# Side-chain substitutions in a nanobody against a DUF7660 family protein

The target was a DUF7660 family protein from Streptomyces.

Target sequence, possibly a single domain: MSSPLRADESIAGQEAFVAFLTRLTEDYRQRGEEWESPTLEQFLEALAAWVADAGPSWYERYQGETLPPGGNWTYFAQALMAATLYE

Starting nanobody, numbered sequentially rather than by an antibody scheme: QVQLQESGGGLVQAGGSLRLSCTTSGLTFKIKVLSWFRQAPGEEREFVGAIIIAYGFLDYADSVKGRFTISRDNAKNTFYLQMNSLKTEDTAVYYCAAGGFKDYRDPSSVDYWGQGTQVTVSS

The two are predicted to dock like this:
């Protein structure tokens, strides 16, 4: 099964981000029971925790630059995908 | 029960290559990461690299990036550490490991360890 987002993938704009969300939705339909936090509440909690703890370092590691202060489409996609794994 | 078994260790000259294998069994969906760590005498276990299972993401310690490659063969329930351009500093016992996604670079967060395989790089 292909990943909704490659580790070093960049999401350049709105259209690319919507395409990512479609792939993430399909990942949930196919293996949502394997997501670490499959309820909406748990997913939102995991998202917030990852952004607070690991997000900027993860972005820098895979994009090779410091995360912009306002974030970007790429970081938002990374955060959503990481929330499927983060406990 | 999760079981991990390393193989492929040995003696190799500096500049050489070696491939380690880790055969896995009993993995559950709670296992998000398969990884390699190493430990030189008198030192603590050090992260080498990992694969995030669900998405195939690869992560490497800076000291091995560009020289080591992790890959996985799901049909054989085995993941590999291909080590190229070996240095004497790479001499260590190498362990395969399994655990969750949070803090996976930290050995204290690992849920399951293999028994280890010795890699010795001679000058």
């Amino acid at each position: 099964m292909s990943s909704p987002l490659r580790a070093d993938e960049s999401i350049a704009g709105q259209e690319a981000f919507v395409a990512f969300l479609t792939r993430l939705t399909e990942d949930y339909r196919q293996r949502g029971e394997e997501w670490e936090s499959p309820t909406l509440e748990q997913f939102l909690e995991a998202l917030a925790a990852w952004v607070a703890d690991a997000g900027p370092s993860w972005y820098e590691r895979y994009q090779g630059e410091t995360l912009p202060p306002g974030g970007n489409w790429t970081y938002f996609a990374q955060a959503l995908m990481a929330a499927t794994l983060y406990e | 029960q999760v079981q991990l078994q390393e193989s492929g260790g040995g003696l190799v000259q500096a500049g050489g290559s070696l491939r380690l294998s880790c055969t896995t069994s009993g993995l559950t969906f709670k296992i998000k990461v398969l990884s390699w760590f190493r430990q030189a005498p008198g030192e603590e276990r050090e992260f080498v690299g990992a694969i995030i299972i669900a998405y195939g993401f690869l992560d490497y310690a800076d000291s091995v990036k560009g020289r080591f490659t992790i890959s996985r063969d799901n049909a054989k329930n085995t993941f590999y550490l291909q080590m190229n351009s070996l240095k004497t500093e790479d001499t260590a016992v190498y362990y395969c490991a399994a655990g969750g996604f949070k803090d996976y670079r930290d050995p204290s967060s690992v849920d399951y360890w293999g028994q280890g395989t010795q890699v010795t790089v001679s000058s």

All structures and effects on binding were computed, not measured, and each outcome reflects how a predicted interface was judged.

## 1. D59N and F101I

The first design combined D59N in CDR2 with F101I in CDR3 and came out far behind the starting nanobody in the prediction. Asp59 had formed a salt bridge with the target's Arg61, while Phe101 had rested against its Trp58, Leu85 and Tyr86. The variant could not be placed reliably on the target. Losing either the charge or the broad aromatic surface could have been responsible.

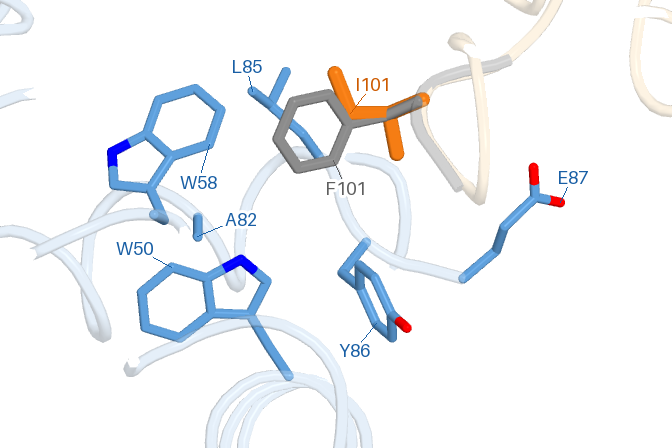
F101I is laid onto the earlier design's pose near target Trp58, Leu85 and Tyr86, with the old side chain gray, the new one orange and target residues blue. Throughout, dashed lines are the polar contacts of just the one model drawn; some don't hold up in repeat predictions, and the text doesn't count them.

## 2. A54H

With A54H in CDR2, the design came out ahead of the starting nanobody in the prediction. Alanine had only grazed the target's Arg31 and Leu85. Histidine lay against Arg31 and hydrogen-bonded to both it and Asp27, replacing the binder's Tyr55 as their partner. Its ring can donate and accept hydrogen bonds, which probably suited this oppositely charged pair. The binder's Lys32, Phe101 and Tyr104 also gained packing. This design became the current lead.

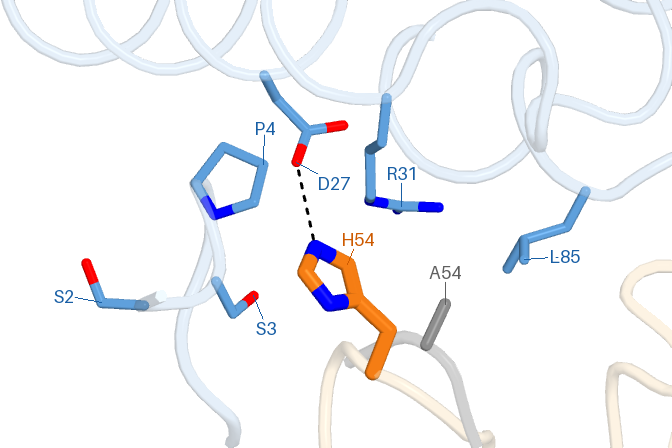
A54H is shown near target Asp27, Arg31 and Leu85.

## 3. Y55R and R105P

Pairing Y55R in CDR2 with R105P in CDR3 put the design far behind the current lead, with no dependable predicted pose. Tyr55 had nestled among the target's Ser3, Pro4, Met81 and Leu85 and hydrogen-bonded to its Thr84. Arg105 had sat near another positive charge, the target's Arg61. Arginine may have fitted poorly in the largely nonpolar site at 55, or proline may have distorted CDR3.

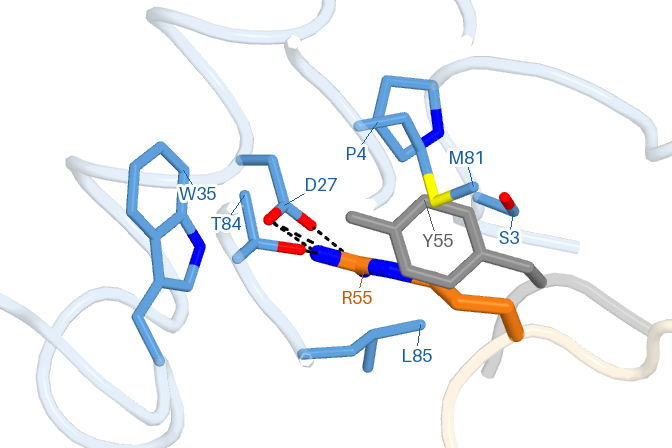
Y55R is shown near target Pro4, Met81, Thr84 and Leu85.

## 4. R105Q

R105Q alone came out about level in the prediction. Neutral glutamine removed the like-charge pairing with the target's Arg61 but made little contact of its own. Apparently the repulsion had cost little, or relieving it was offset by something else. The current lead kept Arg105.

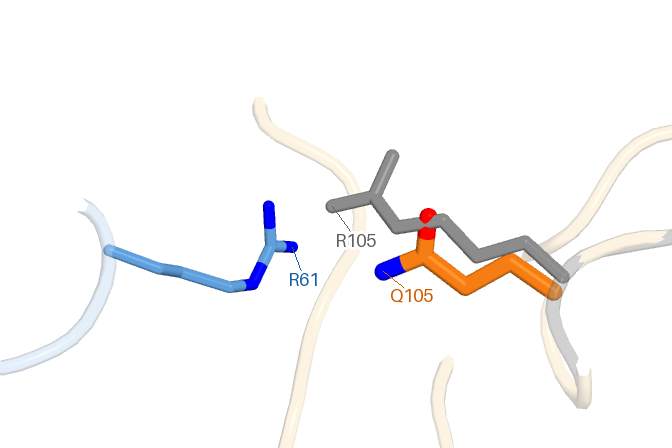
R105Q is shown beside target Arg61.

## 5. Y55L

The prediction placed Y55L far behind the current lead and yielded no trustworthy pose. Leucine kept the position hydrophobic, but it had neither the flat ring that had packed against the target's Pro4, Met81 and Leu85 nor a hydroxyl for its Thr84. Hydrophobicity alone seemed insufficient here.

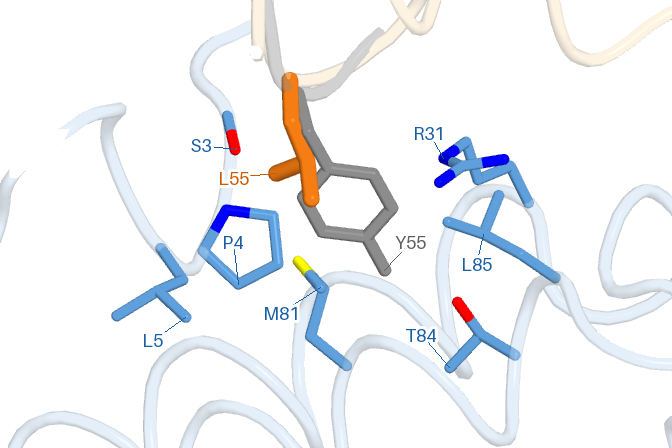
Y55L is laid onto the earlier design's pose near target Pro4, Met81, Thr84 and Leu85.

## 6. I52T and H54A

A design carrying I52T and H54A, both in CDR2, fell far behind in the prediction and had no reliable pose. Ile52 had packed against the target's Leu85, and His54 had hydrogen-bonded to its Asp27 and Arg31. Restoring alanine made this the starting nanobody with only I52T added. Since the starting nanobody had found a pose, polar threonine beside the target's Leu85 probably contributed to the setback.

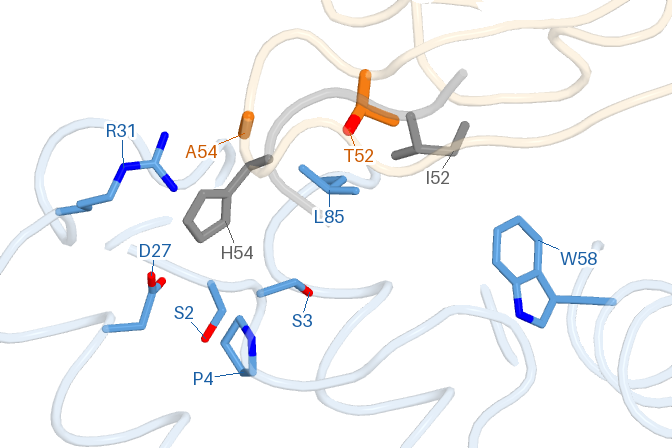
H54A and I52T are shown near target Asp27, Arg31 and Leu85.

## 7. F57R and L58T

F57R and L58T in CDR2 together came out far behind the current lead, and the predicted placement was uncertain. Phe57 had covered the target's Leu5, Arg6, Ala7, Trp58 and Met81, while the backbone of the binder's Leu58 had hydrogen-bonded to target Tyr62. Arginine may have been unwelcome on that mostly nonpolar surface, and threonine may have shifted the backbone. The two effects could not be separated.

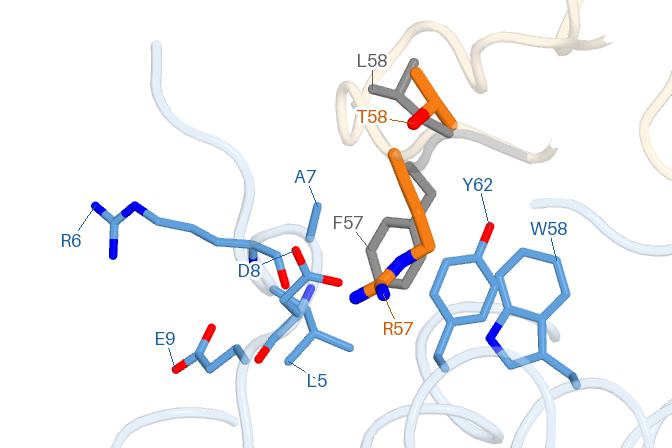
F57R and L58T are laid onto the earlier design's pose near target Ala7, Trp58 and Tyr62.

## 8. D59S

On its own, D59S left the design far behind in the prediction, without a credible pose. Aspartate had both touched the target's Arg61 and paired with its charge. Serine is shorter and neutral, so the result suggested that this salt bridge helped hold the nanobody in place.

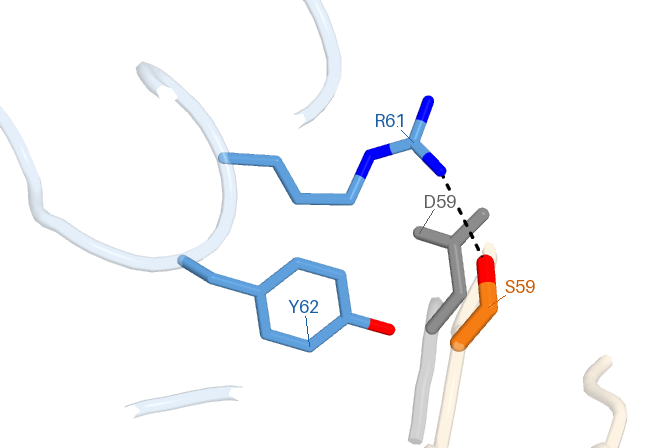
D59S is shown near target Arg61 and Tyr62.

## 9. G100K

The CDR3 substitution G100K came out ahead in the prediction. Neither glycine nor lysine touched the target consistently, so the contacts did not explain the gain. Replacing a flexible glycine might have steadied the loop. The design became the current lead, carrying A54H and G100K.

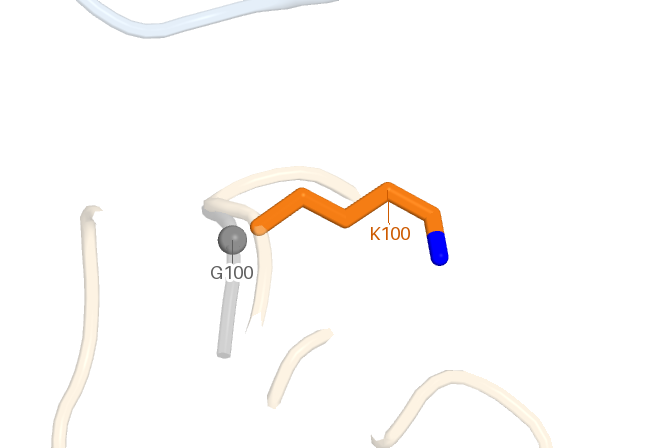
G100K is shown with no target residue close enough to be drawn.

## 10. Y55F

Y55F came out far behind the new current lead in the prediction. Phenylalanine preserved the packing against the target's Ser3, Pro4, Met81 and Leu85, but it could not hydrogen-bond to Thr84. In CDR1, the binder's Phe29 also lost touch with target Glu33. Because the side chains differ only by a hydroxyl, the bond to Thr84 appeared to matter greatly.

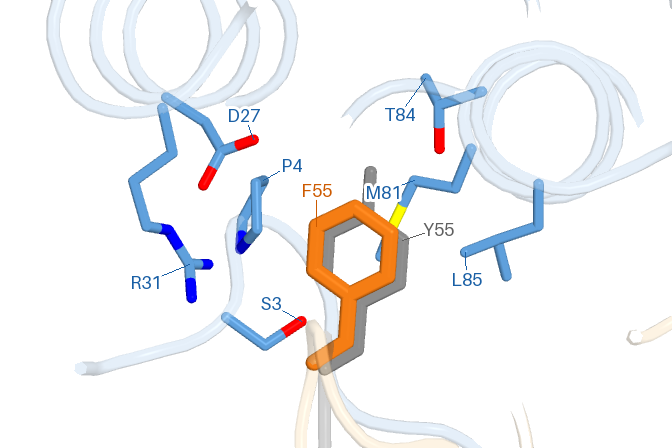
Y55F is shown near target Pro4, Met81, Thr84 and Leu85.

## 11. I52V and F57I

With I52V and F57I in CDR2, the design came out ahead in the prediction. Valine maintained the contact with the target's Leu85. Isoleucine at 57 kept target Ala7 and Trp58, gave up Leu5, Arg6 and Met81, and reached Tyr62. Elsewhere, the binder's Asp59 packed against target Arg61, its Tyr104 hydrogen-bonded to that arginine, and its Lys100 met target Glu87.

Smaller hydrophobic side chains may have let the loops settle more snugly, though neither substitution could be credited alone. Both joined the current lead.

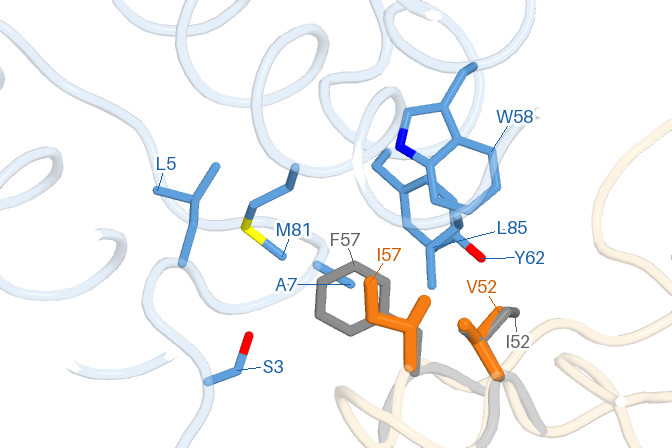
F57I and I52V are shown near target Ala7, Trp58, Tyr62 and Leu85.

## 12. D59Y

In the prediction, D59Y finished far behind the current lead. Tyrosine gave up the salt bridge with the target's Arg61 and lay against its Ala7, Trp58 and Tyr62. The binder's Ile57 lost Trp58 and Tyr62 and met Met81 instead. Target Tyr62 also lost its hydrogen bond to the binder's Leu58 backbone, gaining one from Tyr104. The ring apparently crowded its neighbors, and its packing did not make up for the lost charge pair.

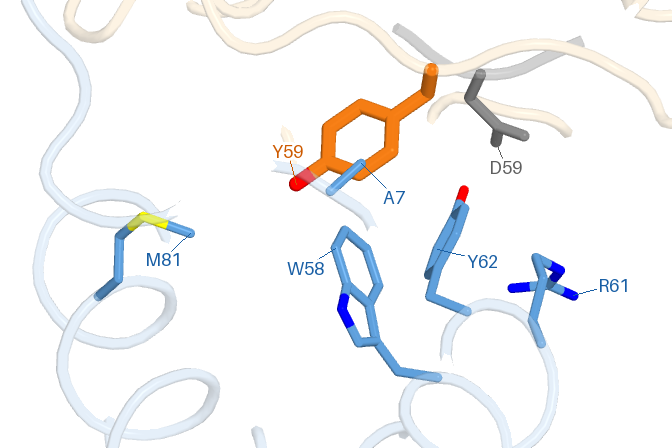
D59Y is shown near target Ala7, Trp58, Arg61 and Tyr62.

## 13. Y55F and R105A

Combining Y55F with R105A gave a design that came out far behind in the prediction. Phe55 again kept its packing but lacked the bond to target Thr84. Ala105 no longer reached target Arg61, and the binder's Tyr104 lost its hydrogen bond to that residue. Y55F had already been costly alone, so it was the likelier cause, and removing the like charge did not rescue it.

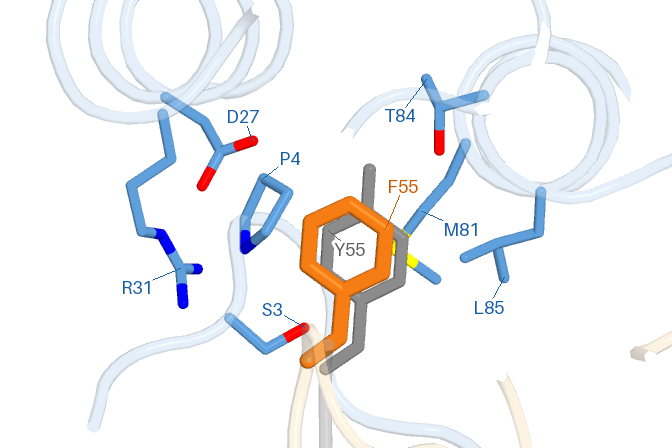
Y55F is shown near target Ser3, Pro4, Met81, Thr84 and Leu85.

## 14. L58V

L58V came out behind the current lead in the prediction. The backbone hydrogen bond to the target's Tyr62 gave way to a faint contact, and the binder's Tyr104 lost its bond to target Arg61. A side chain can matter even when the backbone makes the contact. Leucine probably supported a local shape that valine, branched closer to the main chain, did not.

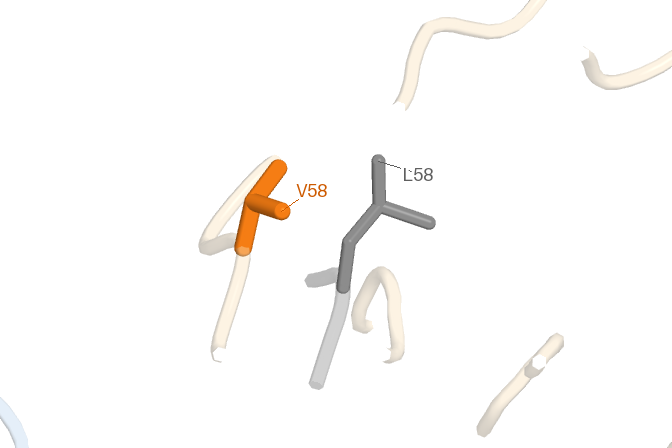
L58V is shown with no target residue near enough to be drawn.

## 15. Y104T

The prediction put Y104T in CDR3 far behind the current lead. Tyrosine had packed against the target's Trp58 and hydrogen-bonded to its Arg61, whereas threonine only brushed Arg61. The binder's Phe29, Val52 and Lys102 also lost packing, although its Lys30 gained a salt bridge with target Glu87. Threonine kept a hydroxyl but probably lacked the reach and ring surface needed here.

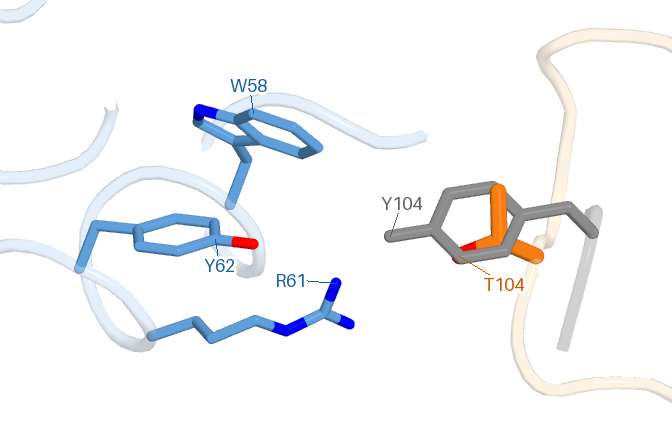
Y104T is shown near target Trp58, Arg61 and Tyr62.

## 16. K30N and H54K

K30N in CDR1 together with H54K came out far behind in the prediction. Asn30 lost the salt bridge with the target's Glu36. In the current lead, His54 hydrogen-bonded to target Asp27, Arg31 and Glu34. Lysine formed salt bridges with Asp27 and Glu34, but it also brought a positive charge close to Arg31. That repulsion, the loss at position 30, or both may have outweighed the new salt bridges.

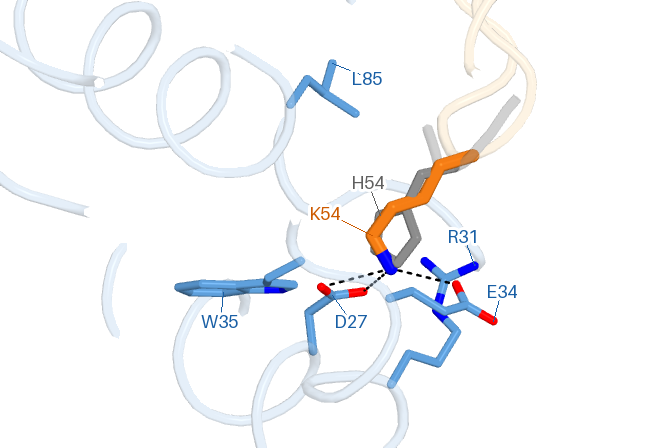
H54K is shown near target Asp27, Arg31 and Glu34.

## 17. L58G and R105E

A design with L58G and R105E landed far behind in the prediction. Gly58 lost the backbone hydrogen bond to target Tyr62. Glu105, though opposite in charge to target Arg61, made no lasting contact. The binder's Lys32 also lost a salt bridge with target Glu36, and Val52 came away from target Leu85. Flexible glycine may have loosened CDR2, but its share of the loss was not isolated.

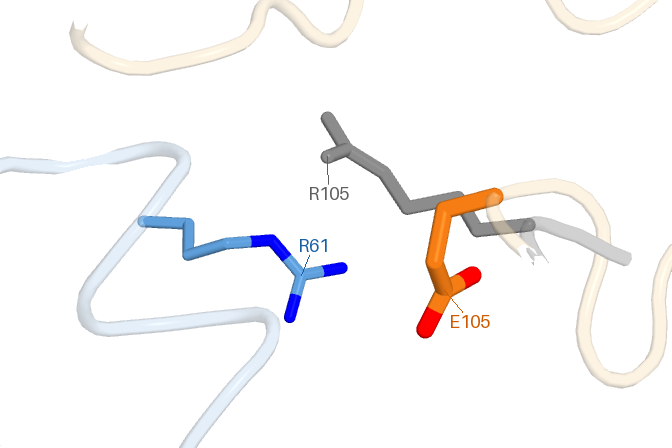
R105E is shown beside target Arg61.

## 18. Y55V

Y55V came out far behind the current lead, with no convincing predicted pose. Valine had no hydroxyl for the target's Thr84 and was probably too short to fill the space among its Ser3, Pro4, Met81 and Leu85. As with the other replacements at this position, the combination of ring and hydroxyl was lost.

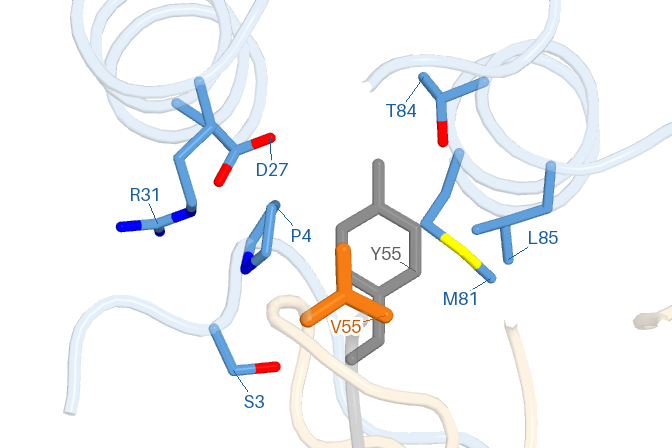
Y55V is shown near target Pro4, Met81, Thr84 and Leu85.

## 19. What the predictions favored

Design 11, carrying I52V, A54H, F57I and G100K, was the best overall. It came out far ahead of the starting nanobody in the prediction, with a confidently modelled interface.

Final sequence: QVQLQESGGGLVQAGGSLRLSCTTSGLTFKIKVLSWFRQAPGEEREFVGAIVIHYGILDYADSVKGRFTISRDNAKNTFYLQMNSLKTEDTAVYYCAAGKFKDYRDPSSVDYWGQGTQVTVSS

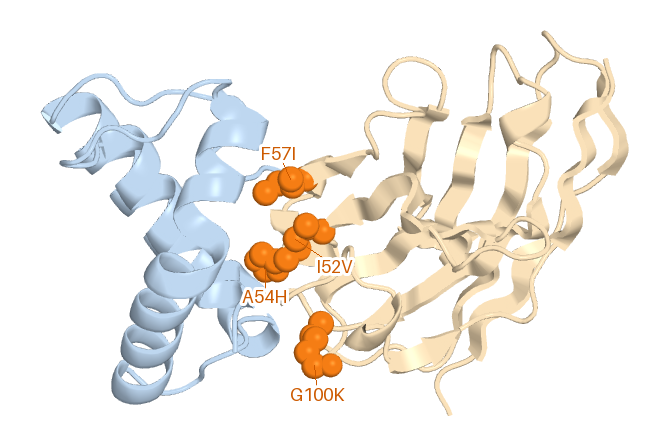
The whole final complex is shown with the target pale blue, the binder pale orange and the side chains that differ from the start as orange spheres.

CDR2 carried much of the interface. The predictions favored tyrosine at binder position 55, with its ring against target Pro4, Met81 and Leu85 and its hydroxyl at Thr84. They favored histidine at 54, facing the mixed charges of target Asp27, Arg31 and Glu34, and aspartate at 59, facing target Arg61. Compact hydrophobic side chains suited 52 and 57, while leucine at 58 preserved the backbone bond to target Tyr62.

In CDR3, the predictions favored Tyr104 against target Trp58 and Arg61, and lysine over glycine at 100, for unclear reasons. The binder's Phe101 covered target Trp58, Ala82, Leu85 and Tyr86, and its CDR1 Lys30 and Lys32 paired with target Glu36, though none of these three was tested alone. Position 105 tolerated glutamine, but removing its positive charge brought no evident benefit.

The predictions argued against losing the ring or hydroxyl at binder position 55, giving up the negative charge at 59, and shortening the side chains at 58 or 104. Less certainly, they disfavored polar or charged side chains at the hydrophobic positions 52 and 57.